# Reading a Helical Binder Against a Histidine Kinase Phosphoacceptor Domain

## The surface under the binder

The target is a bacterial signal transduction histidine kinase dimerisation/phosphoacceptor domain-containing protein, a family in which such domains typically pair up and carry the histidine that receives phosphate.

Target sequence: MPDGGHQLPPALQQDLRSLLHDVRGSVGIVSSTLELLLQEDMHPVAARYLQIVQRQMYRVLMESELFGAYLHFRPEMFESEPSMALSVFTEVQDLIGTNLEVRLPEGTPSPVVRLSPYLLKLIYLAILIPPSGLDPQFPLTFHREGDRWHFAFPWGTSHVMLSKFHWARCILESFDSDLQMEPGRLILSCPAINTSHS

The binder is a minibinder of 83 residues.

Starting binder sequence: MSFFSSDDFLSDFIDFVLSISDDLSDTLFSSVDGSESKDLAKEFKSLRKELKEARESGDLERAYELAKEILRIIARFFFLMLS

This is the structural model for those sequences.
């Protein structure tokens, strides 16, 4: 795909890259500091406050990364490699303190997908951190259809497509993947990995 | 207008800034200490209002400049939280 960031005059493009870099740098430093602090024993009120701050920082980071990728498409950042999709999901939930139930069908192997773990983390953050349409009363479900995994996130009846999901869809197209809204569900579809050959 | 690239790109950037700035006034900026942080929160709210007005009026160049200022305030706010 052409690099969308080259649509602009070079000076303007350079300004935006610099601004996005500064935002990511600032958020990254604070995020790392908060991760360390949250590992310590502390008063429950203080821990709750720090978790609220951490969630907002991951929201800013996630949207900045998605928008940056939408503009420039950095293939080296998102190079396909096998990802244990549910392990990455658990990691993200632990990071931001969410607990969406995952329904694990009997006899179903744990999904391995051809999407970078970094891109998966950004998609999961976009789904899990408000504003979003996630309906946490119902579980994440999934199934395999041919050479594809489909992850169904429980979703409210909103017709609003938030900008972060539009950017994510555009990025996913480069990886033979899709993010589609259906009644009651947001579906992530991506290539499955055949573990006997990879 | 055309020498600032596609209107689609400017609109996308403005949408990005509006999206990441959503609810920050009600959550992060409202819970910080210090006079500099309060001054940033007031400036943030004013610029965000102006950005929405500029976008609605179709003044994309002004909206772009406002969006850049808001992004700088967000980055500065997170930097101040380290202090």
């Amino acid at each position: 795909m052409p690099d969308g960031g080259h649509q602009l005059p070079p000076a303007l493009q350079q300004d935006l890259r610099s601004l996005l870099h500064d935002v990511r740098g600032s958020v990254g430093i604070v995020s790392s500091t908060l991760e360390l602090l949250l590992q310590e024993d502390m008063h429950p009120v203080a821990a709750r406050y720090l978790q609220i701050v951490q969630r907002q920082m991951y929201r800013v980071l996630m949207e900045s990364e998605l928008f940056g990728a939408y503009l420039h498409f950095r293939p080296e950042m998102f190079e396909s490699e096998p990802s244990m999709a549910l392990s990455v999901f658990t990691e993200v939930q632990d990071l931001i303190g969410t607990n969406l139930e995952v329904r694990l069908p009997e006899g179903t192997p744990s999904p391995v997908v051809r999407l970078s773990p970094y891109l998966l983390k950004l998609i999961y953050l976009a789904i899990l951190i408000p504003p979003s349409g996630l309906d946490p009363q119902f579980p994440l479900t999934f199934h395999r259809e041919g050479d594809r995994w489909h992850f169904a996130f429980p979703w409210g009846t909103s017709h609003v497509m938030l900008s972060k999901f539009h950017w994510a869809r555009c990025i996913l197209e480069s990886f033979d993947s899709d993010l589609q809204m259906e009644p009651g569900r947001l579906i992530l579809s991506c290539p499955a990995i055949n573990t006997s050959h990879s | 207008m055309s020498f600032f690239s596609s209107d689609d790109f400017l609109s996308d950037f403005i949408d990005f800034v509006l999206s990441i700035s959503d609810d920050l006034s009600d959550t992060l900026f409202s819970s910080v200490d210090g006079s500099e942080s309060k001054d940033l929160a007031k400036e943030f709210k004013s610029l965000r209002k102006e950005l929405k007005e500029a976008r609605e009026s179709g003044d994309l160049e002004r909206a772009y400049e406002l969006a850049k200022e808001i992004l700088r305030i967000i980055a500065r706010f997170f930097f101040l939280m380290l202090s």

The binder covers a long, mostly oily strip of the target. One side of the strip is a helix whose exposed residues include target L12, L16, L19, L20, V23, S26, V27 and V30. Beside it runs a second helix offering target V53, M57, V60, F67 and L71, with the charged pair R59 and E63 among them. Target L8 lies near one end, and target W167 adds an aromatic surface at the side.

Two stretches of the binder do most of the touching: helix 1, with the loop that follows it, and helix 3. The structures and effects discussed here all come from a structure prediction model's view of the interface; no experiment has confirmed any of them.

## Helix 1 and the inner face of helix 3

Q: Binder F16 and I20 sit on helix 1, and L28 in the loop after it. F16 packs against target L20, E63, S64, F67 and W167; I20 packs on E63 while its backbone H-bonds to R59; L28 packs on V53 and Q56. What does F16H/I20R/L28Q do?

A: The design is predicted to be strongly harmful, and the starting binder remains the running best. The model finds no reliable placement for the variant, so there are no new contacts to read. All three mutations replace oily side chains with more polar ones, which probably suits this greasy surface poorly, but their separate shares are unknown.

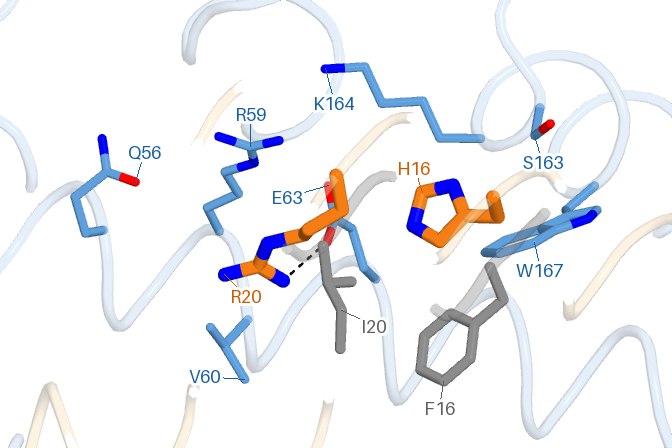
Close-up of F16H and I20R, with the old side chains gray, the new ones orange, and target residues including R59, V60, E63 and W167 blue. Dashes in these pictures mark polar contacts in a single prediction; a bond that most other predictions lack is treated as absent in the text.

Q: Near the end of helix 3, binder M81 makes only slight contact with target V53. What follows from M81N, which puts a polar amide there?

A: M81N is predicted to diminish binding, so the running best is unchanged. The variant's placement is too uncertain to show what N81 touches. M81 had little contact to lose, so the contacts alone do not explain the result.

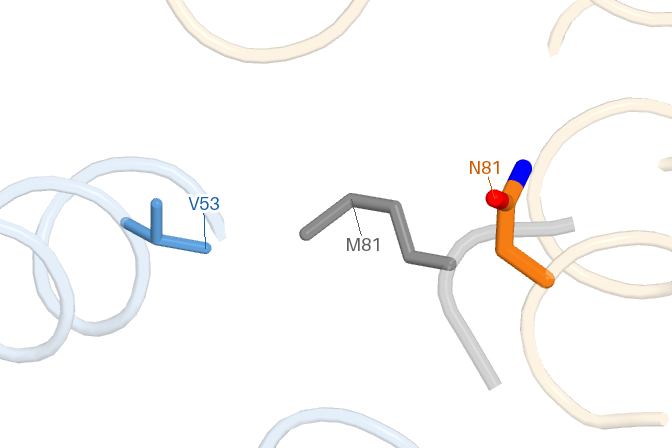
Close-up of M81N beside target V53.

Q: Binder F9, early in helix 1, packs on target L8, L16 and L71. How does the interface respond to F9V, a much smaller side chain that is still oily?

A: This mutation is predicted to be helpful, and F9V is carried forward in the running best. V9 keeps its packing on L8 but no longer reaches L16 or L71. The design gains despite a shorter list of contacts, so the contacts do not explain why; they show only that the large ring is not required here.

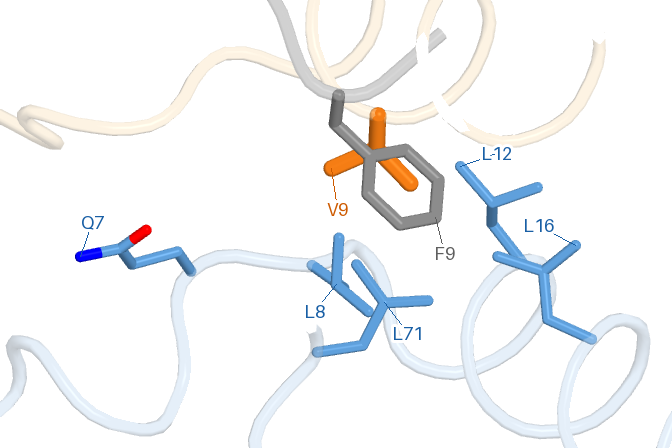
Close-up of F9V with target L8, L16 and L71 among the residues drawn.

Q: Binder F78 on helix 3 packs on target S26, V27, M57 and V60, bridging the two target helices. Can leucine, oily but without the ring, stand in through F78L?

A: Binding is predicted to drop sharply, and the running best stays as it was. No dependable pose emerges for L78. Since leucine is also oily, the likely loss is the size and flat shape of the aromatic ring, not greasiness as such.

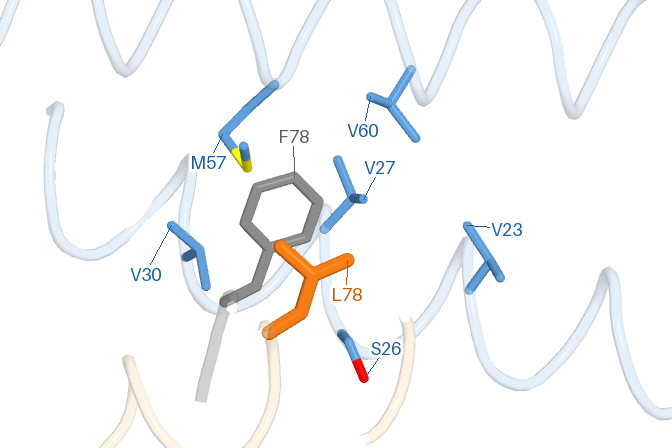
Close-up of F78L with target S26, V27, M57 and V60 among the residues drawn.

## The I20 and F78 contacts, revisited

Q: Binder I20 packs on target E63, and its backbone H-bonds to R59. What changes with I20V, which trims the side chain slightly but keeps it oily?

A: I20V is predicted to be harmful, leaving the running best in place. V20 packs on V60, while the packing on E63 and the backbone H-bond to R59 are gone. A plausible reason is that the smaller valine fills this spot less well.

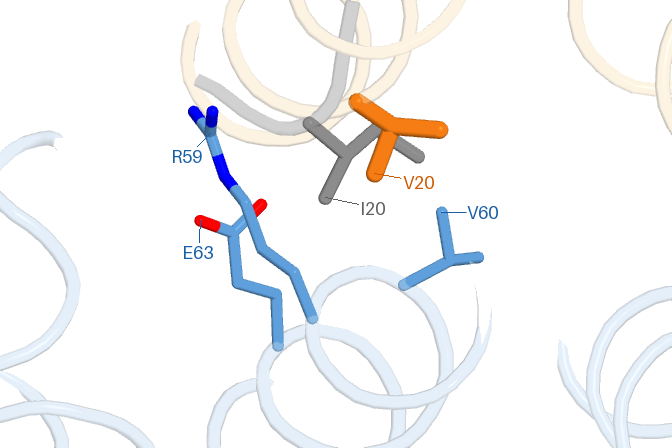
Close-up of I20V beside target R59, V60 and E63.

Q: The next design, S2A/F13N/F78L, spans both ends of the interface. Binder S2, in the leading loop, grazes target Q7; F13 on helix 1 packs on L16 and F67; F78 holds the contacts already described. What is the combined effect?

A: A large loss is predicted, and the running best does not change. The model cannot place this variant with confidence. F78L was already very costly alone, so it may account for much of the damage; N13 also puts a polar group where an aromatic ring met oily residues, but its own effect is not isolated.

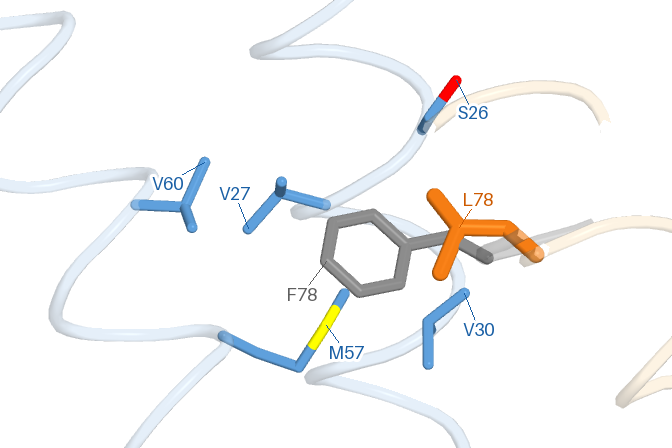
Close-up of F78L, with the variant laid onto the earlier design's pose and target S26, V27, V30, M57 and V60 drawn.

Q: What if binder position 78 keeps its ring but gains a hydroxyl? In F4I/F78Y/L82Q, that change is joined by one at F4, a loop residue grazing target Q7, and one at L82, which packs on V30 near the end of helix 3.

A: The combination is predicted to diminish binding, so it is not carried forward. Y78 keeps S26, V27 and M57 but loses V60. I4 packs on H6, and Q82 packs on I29 instead of V30. Elsewhere, I20 gains V60 and the backbone of D23 gains an H-bond to Q56, while L28 loses Q56. Added polarity at 78 and 82 may fit the oily surroundings badly, though the three mutations cannot be separated.

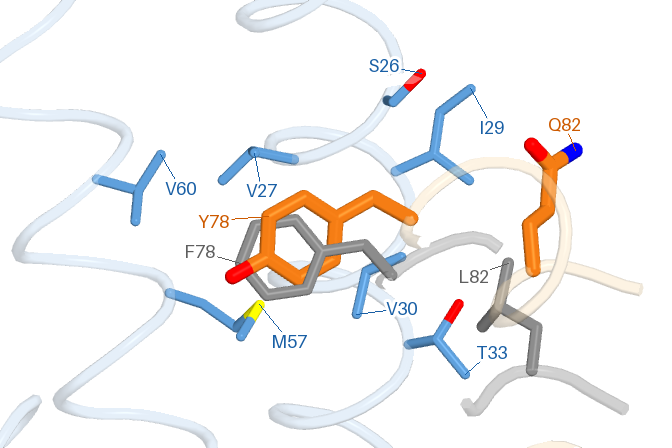
Close-up of F78Y and L82Q with target S26, V27, I29, V30, M57 and V60 among the residues drawn.

Q: Can new aromatic packing in the loop accompany smaller side chains elsewhere? I20V/S31F/F78L places a ring at binder position 31, where serine has no steady target contact.

A: This design is predicted to be harmful, and the running best holds. F31 does gain packing on target Y49, L50 and V53, and F4 gains Y70. Against that, V20 packs on V60 in place of its E63 contact and backbone H-bond to R59, L78 loses V27 and V60 while gaining V30, and L28 loses Q56. Both I20V and F78L were harmful alone, so the added loop contacts probably fail to make up for them.

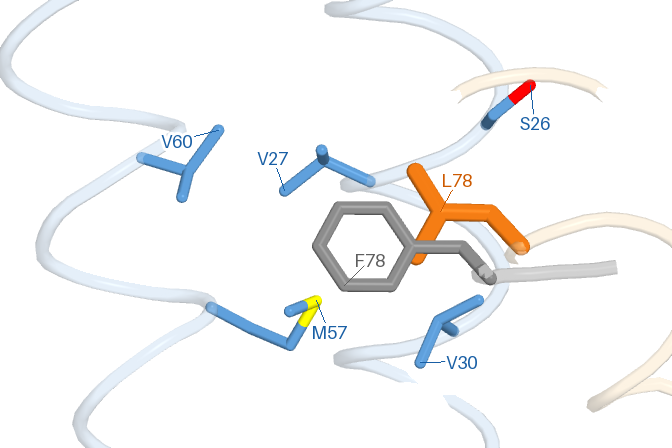
Close-up of F78L with target S26, V27, V30, M57 and V60 drawn.

Q: F16M/I20D/L71G returns to the middle of the interface. Binder F16 packs on target L20, E63, S64, F67 and W167, I20 lies by R59 and E63, and L71 on helix 3 packs on L19. What becomes of binding?

A: It is predicted to fall steeply, with no change to the running best. The variant has no trustworthy pose. One likely problem is D20, whose negative charge would lie near the like charge of E63; the losses of the F16 ring and the L71 side chain may also contribute.

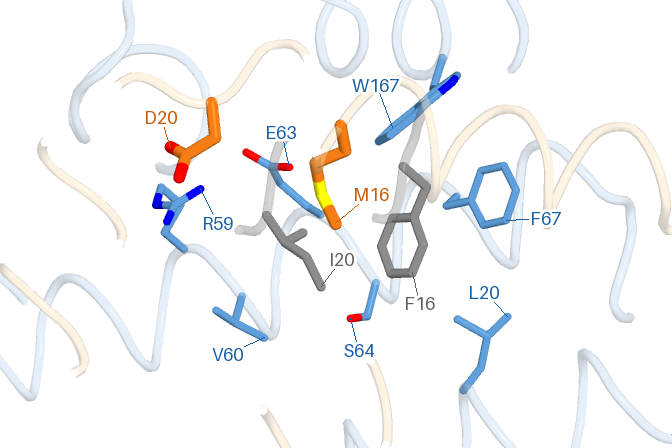
Close-up of F16M and I20D, with the variant laid onto the earlier design's pose and target L20, R59, V60, E63, F67 and W167 among the residues drawn.

## The loop and the far end of helix 3

Q: In L28I/F79N/L82V, two mutations keep an oily side chain and one swaps a ring for an amide. Binder L28 packs on target V53 and Q56, F79 on S26, and L82 on V30. What is the result?

A: The trio is predicted to boost binding, and all three mutations join F9V in the running best. I28 keeps its packing and its backbone gains an H-bond to Y49. N79 H-bonds to S26 and packs on V30, while V82 packs on V30, T33 and L34. S19 gains an H-bond to R59, D23 a salt bridge with R59, and I20 packing on V60; D12 loses Y70, and F16 loses L20. The amide at 79 plausibly suits the polar S26, but the gain belongs to the group.

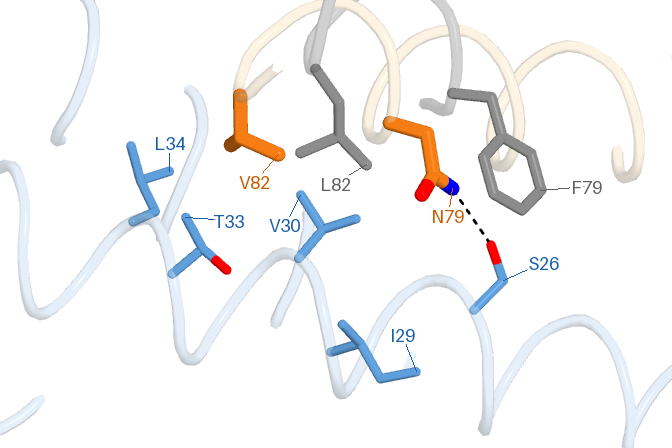
Close-up of L82V and F79N with target S26, I29, V30, T33 and L34 drawn.

Q: With those changes in place, binder I20 packs on target R59 and V60. Does I20V now behave differently?

A: It is again predicted to diminish binding, and the running best is retained. V20 still packs on V60, and its backbone H-bonds to R59 and E63, so missing backbone bonds cannot be the general explanation. D12 regains Y70 and F16 regains L20, but S19 loses its H-bond to R59, D23 its salt bridge with R59, and L24 its packing on Q56. The smaller side chain remains the simplest common reason.

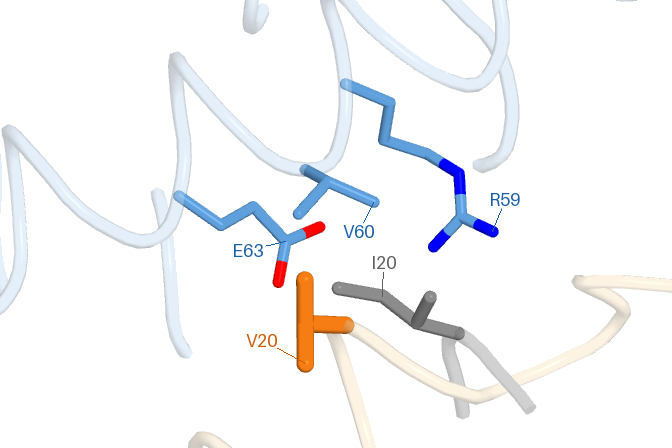
Close-up of I20V beside target R59, V60 and E63 in the updated design.

Q: D23E/T27M/K68H changes charged and polar positions. Binder D23 forms a salt bridge with target R59, T27 grazes Q56, and K68 on helix 3 packs on L19 and forms a salt bridge with D15. What happens?

A: The design is predicted to be severely harmful, so none of it is kept. Its placement is not reliable enough to trace new contacts. E23 preserves the negative charge, whereas H68 is less dependably positive than lysine, so a weaker pairing with D15 is one possible cause; the mutations were not tested apart.

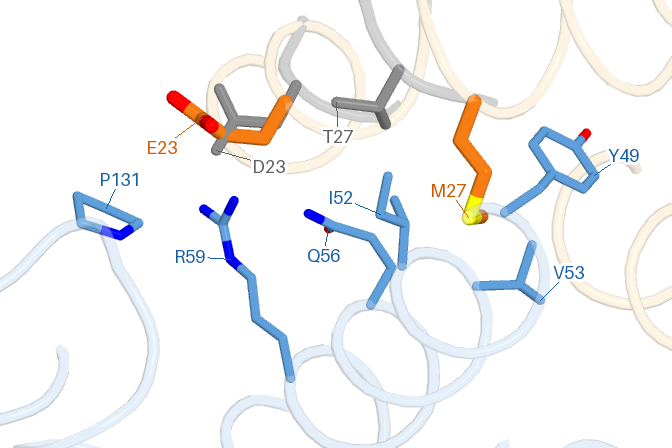
Close-up of D23E and T27M, with the variant laid onto the earlier design's pose and target V53, Q56 and R59 among the residues drawn.

Q: Binder F78 now packs on target V27, V30, V53, Q56, M57 and V60. With this broader contact, is F78L tolerated?

A: No: a large loss in binding is predicted once more, and F78 stays in the running best. L78 keeps V27, V30 and M57 and gains S26, but loses V53, Q56 and V60. D12 regains Y70 and F16 regains L20, while F13 loses L19 and both L24 and I28 lose Q56. Leucine is probably too small to replace the ring's reach.

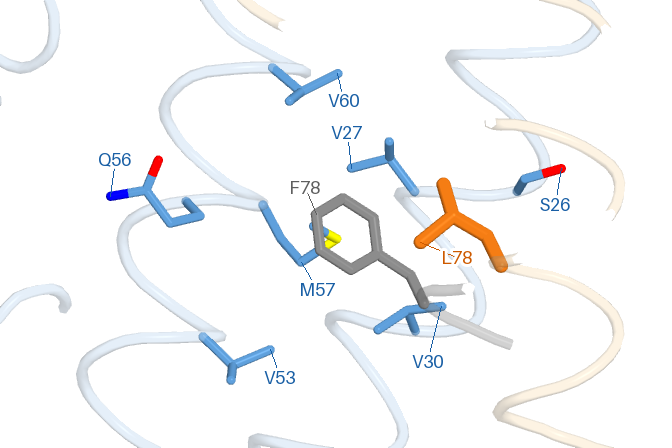
Close-up of F78L with target S26, V27, V30, V53, Q56, M57 and V60 drawn.

## The leading end and the edges of the helices

Q: S5D/F13H/Y64M touches the leading loop, helix 1 and helix 3. Binder S5 has no steady target contact, F13 packs on target L16, L19 and F67, and Y64 packs on L12 and L16 and H-bonds to D15. What does the set do?

A: It is predicted to be very harmful, and the running best survives intact. The model offers no firm pose. H13 is more polar than the phenylalanine it replaces among oily residues, and M64 cannot make a side-chain H-bond like tyrosine's; either could matter, and the set does not say which.

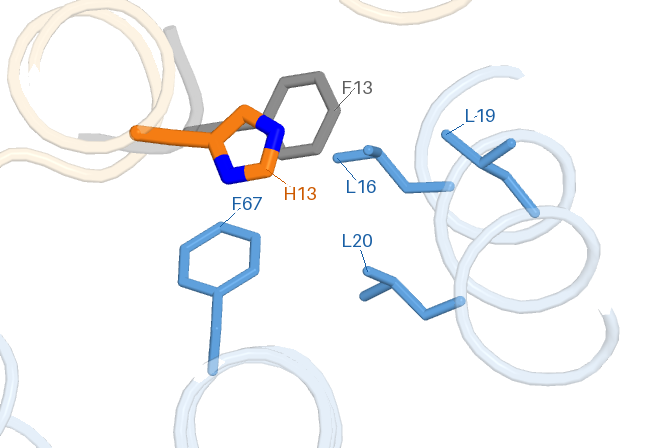
Close-up of F13H, with the variant laid onto the earlier design's pose and target L16, L19, L20 and F67 drawn.

Q: S6E/D12G/A75T alters small or polar residues. Binder S6 packs on target L8, D12 lightly touches F67, Y70, S163 and W167, and A75 on helix 3 lightly touches S26 and V27. What is the effect?

A: The combination is predicted to be helpful, and its three mutations enter the running best. E6 packs on P9, G12 keeps light contact with F67, S163 and W167, and T75 packs on D22. The whole pose shifts: M1 gains G5 and Q7, and S2 gains L8, while F13 loses L19, F16 loses W167 and S19 loses its H-bond to R59. With the pose moving and three mutations together, the contacts do not single out a cause.

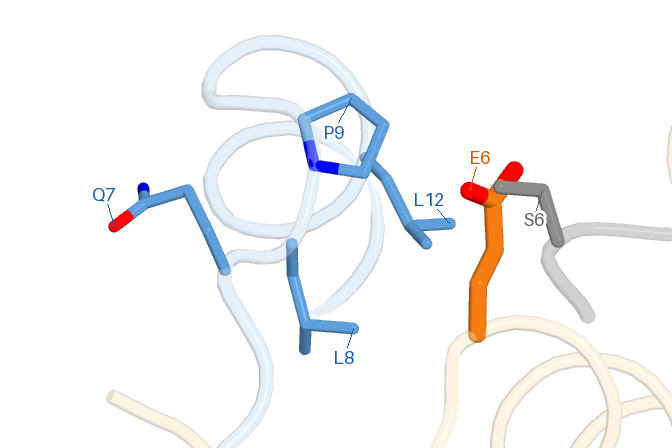
Close-up of S6E with target Q7, L8, P9 and L12 drawn.

Q: Binder D8 on helix 1 H-bonds to target H166 and packs on W167. Does D8E, which keeps the charge on a longer side chain, matter?

A: D8E is predicted to be harmless, with binding about the same, so D8 stays. E8 keeps the H-bond to H166 and packs on H166 instead of W167. F3 loses I171, and Q56 loses H-bonds from the D23 backbone and from T27. The retained negative charge and H-bond may explain why the change is tolerated.

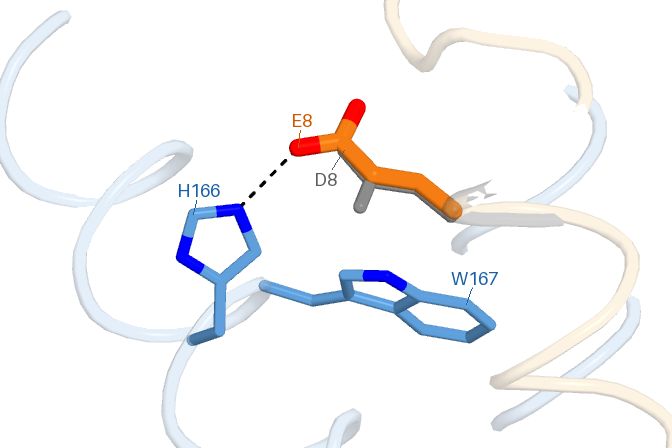
Close-up of D8E beside target H166 and W167.

## What this target wants from a binder

The overall best design carries S6E, F9V, D12G, L28I, A75T, F79N and L82V, and is predicted to bind far better than the starting binder.

Final binder sequence: MSFFSEDDVLSGFIDFVLSISDDLSDTIFSSVDGSESKDLAKEFKSLRKELKEARESGDLERAYELAKEILRIITRFFNLMVS

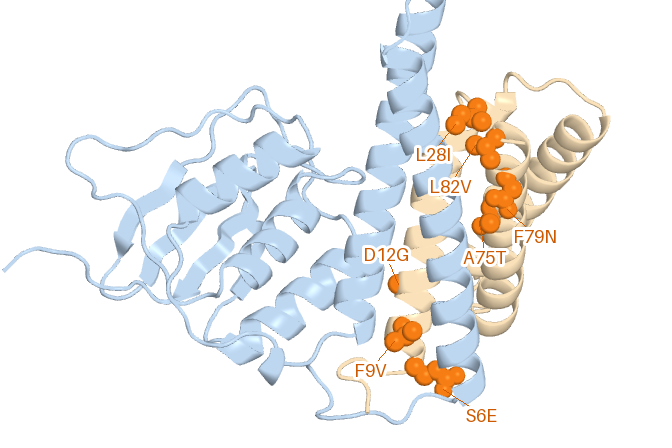
The whole final complex, with the target pale blue, the binder pale orange, and the side chains that differ from the start shown as orange spheres.

The predictions favor a binder that keeps its oily core and adjusts its edges. Binder F78 is the clearest anchor: it wants a large aromatic side chain against target S26, V27, V30 and M57. Leucine is costly there in two backgrounds, and tyrosine appears only in a losing combination. Binder I20 should stay isoleucine beside V60 and E63, since even valine loses in two backgrounds; arginine and aspartate also appear only in losing sets.

Binder F13 and F16 are best kept as phenylalanines facing L16, L20 and F67, though their replacements were always tested with other mutations. The same doubt applies to keeping K68 opposite D15 and Y64 beside L12. M81 is better left oily than changed to asparagine.

Size is not always an advantage. Valine at binder position 9 is favored over phenylalanine, and aspartate or glutamate serves about equally at position 8 near H166. Isoleucine at 28, asparagine at 79 by S26, and valine at 82 by I29 and V30 work as a group, as do glutamate at 6, glycine at 12 and threonine at 75; their individual worth remains open. What to avoid is trimming the F78 or I20 side chain, or counting new contacts at the rim as repayment for a weakened center.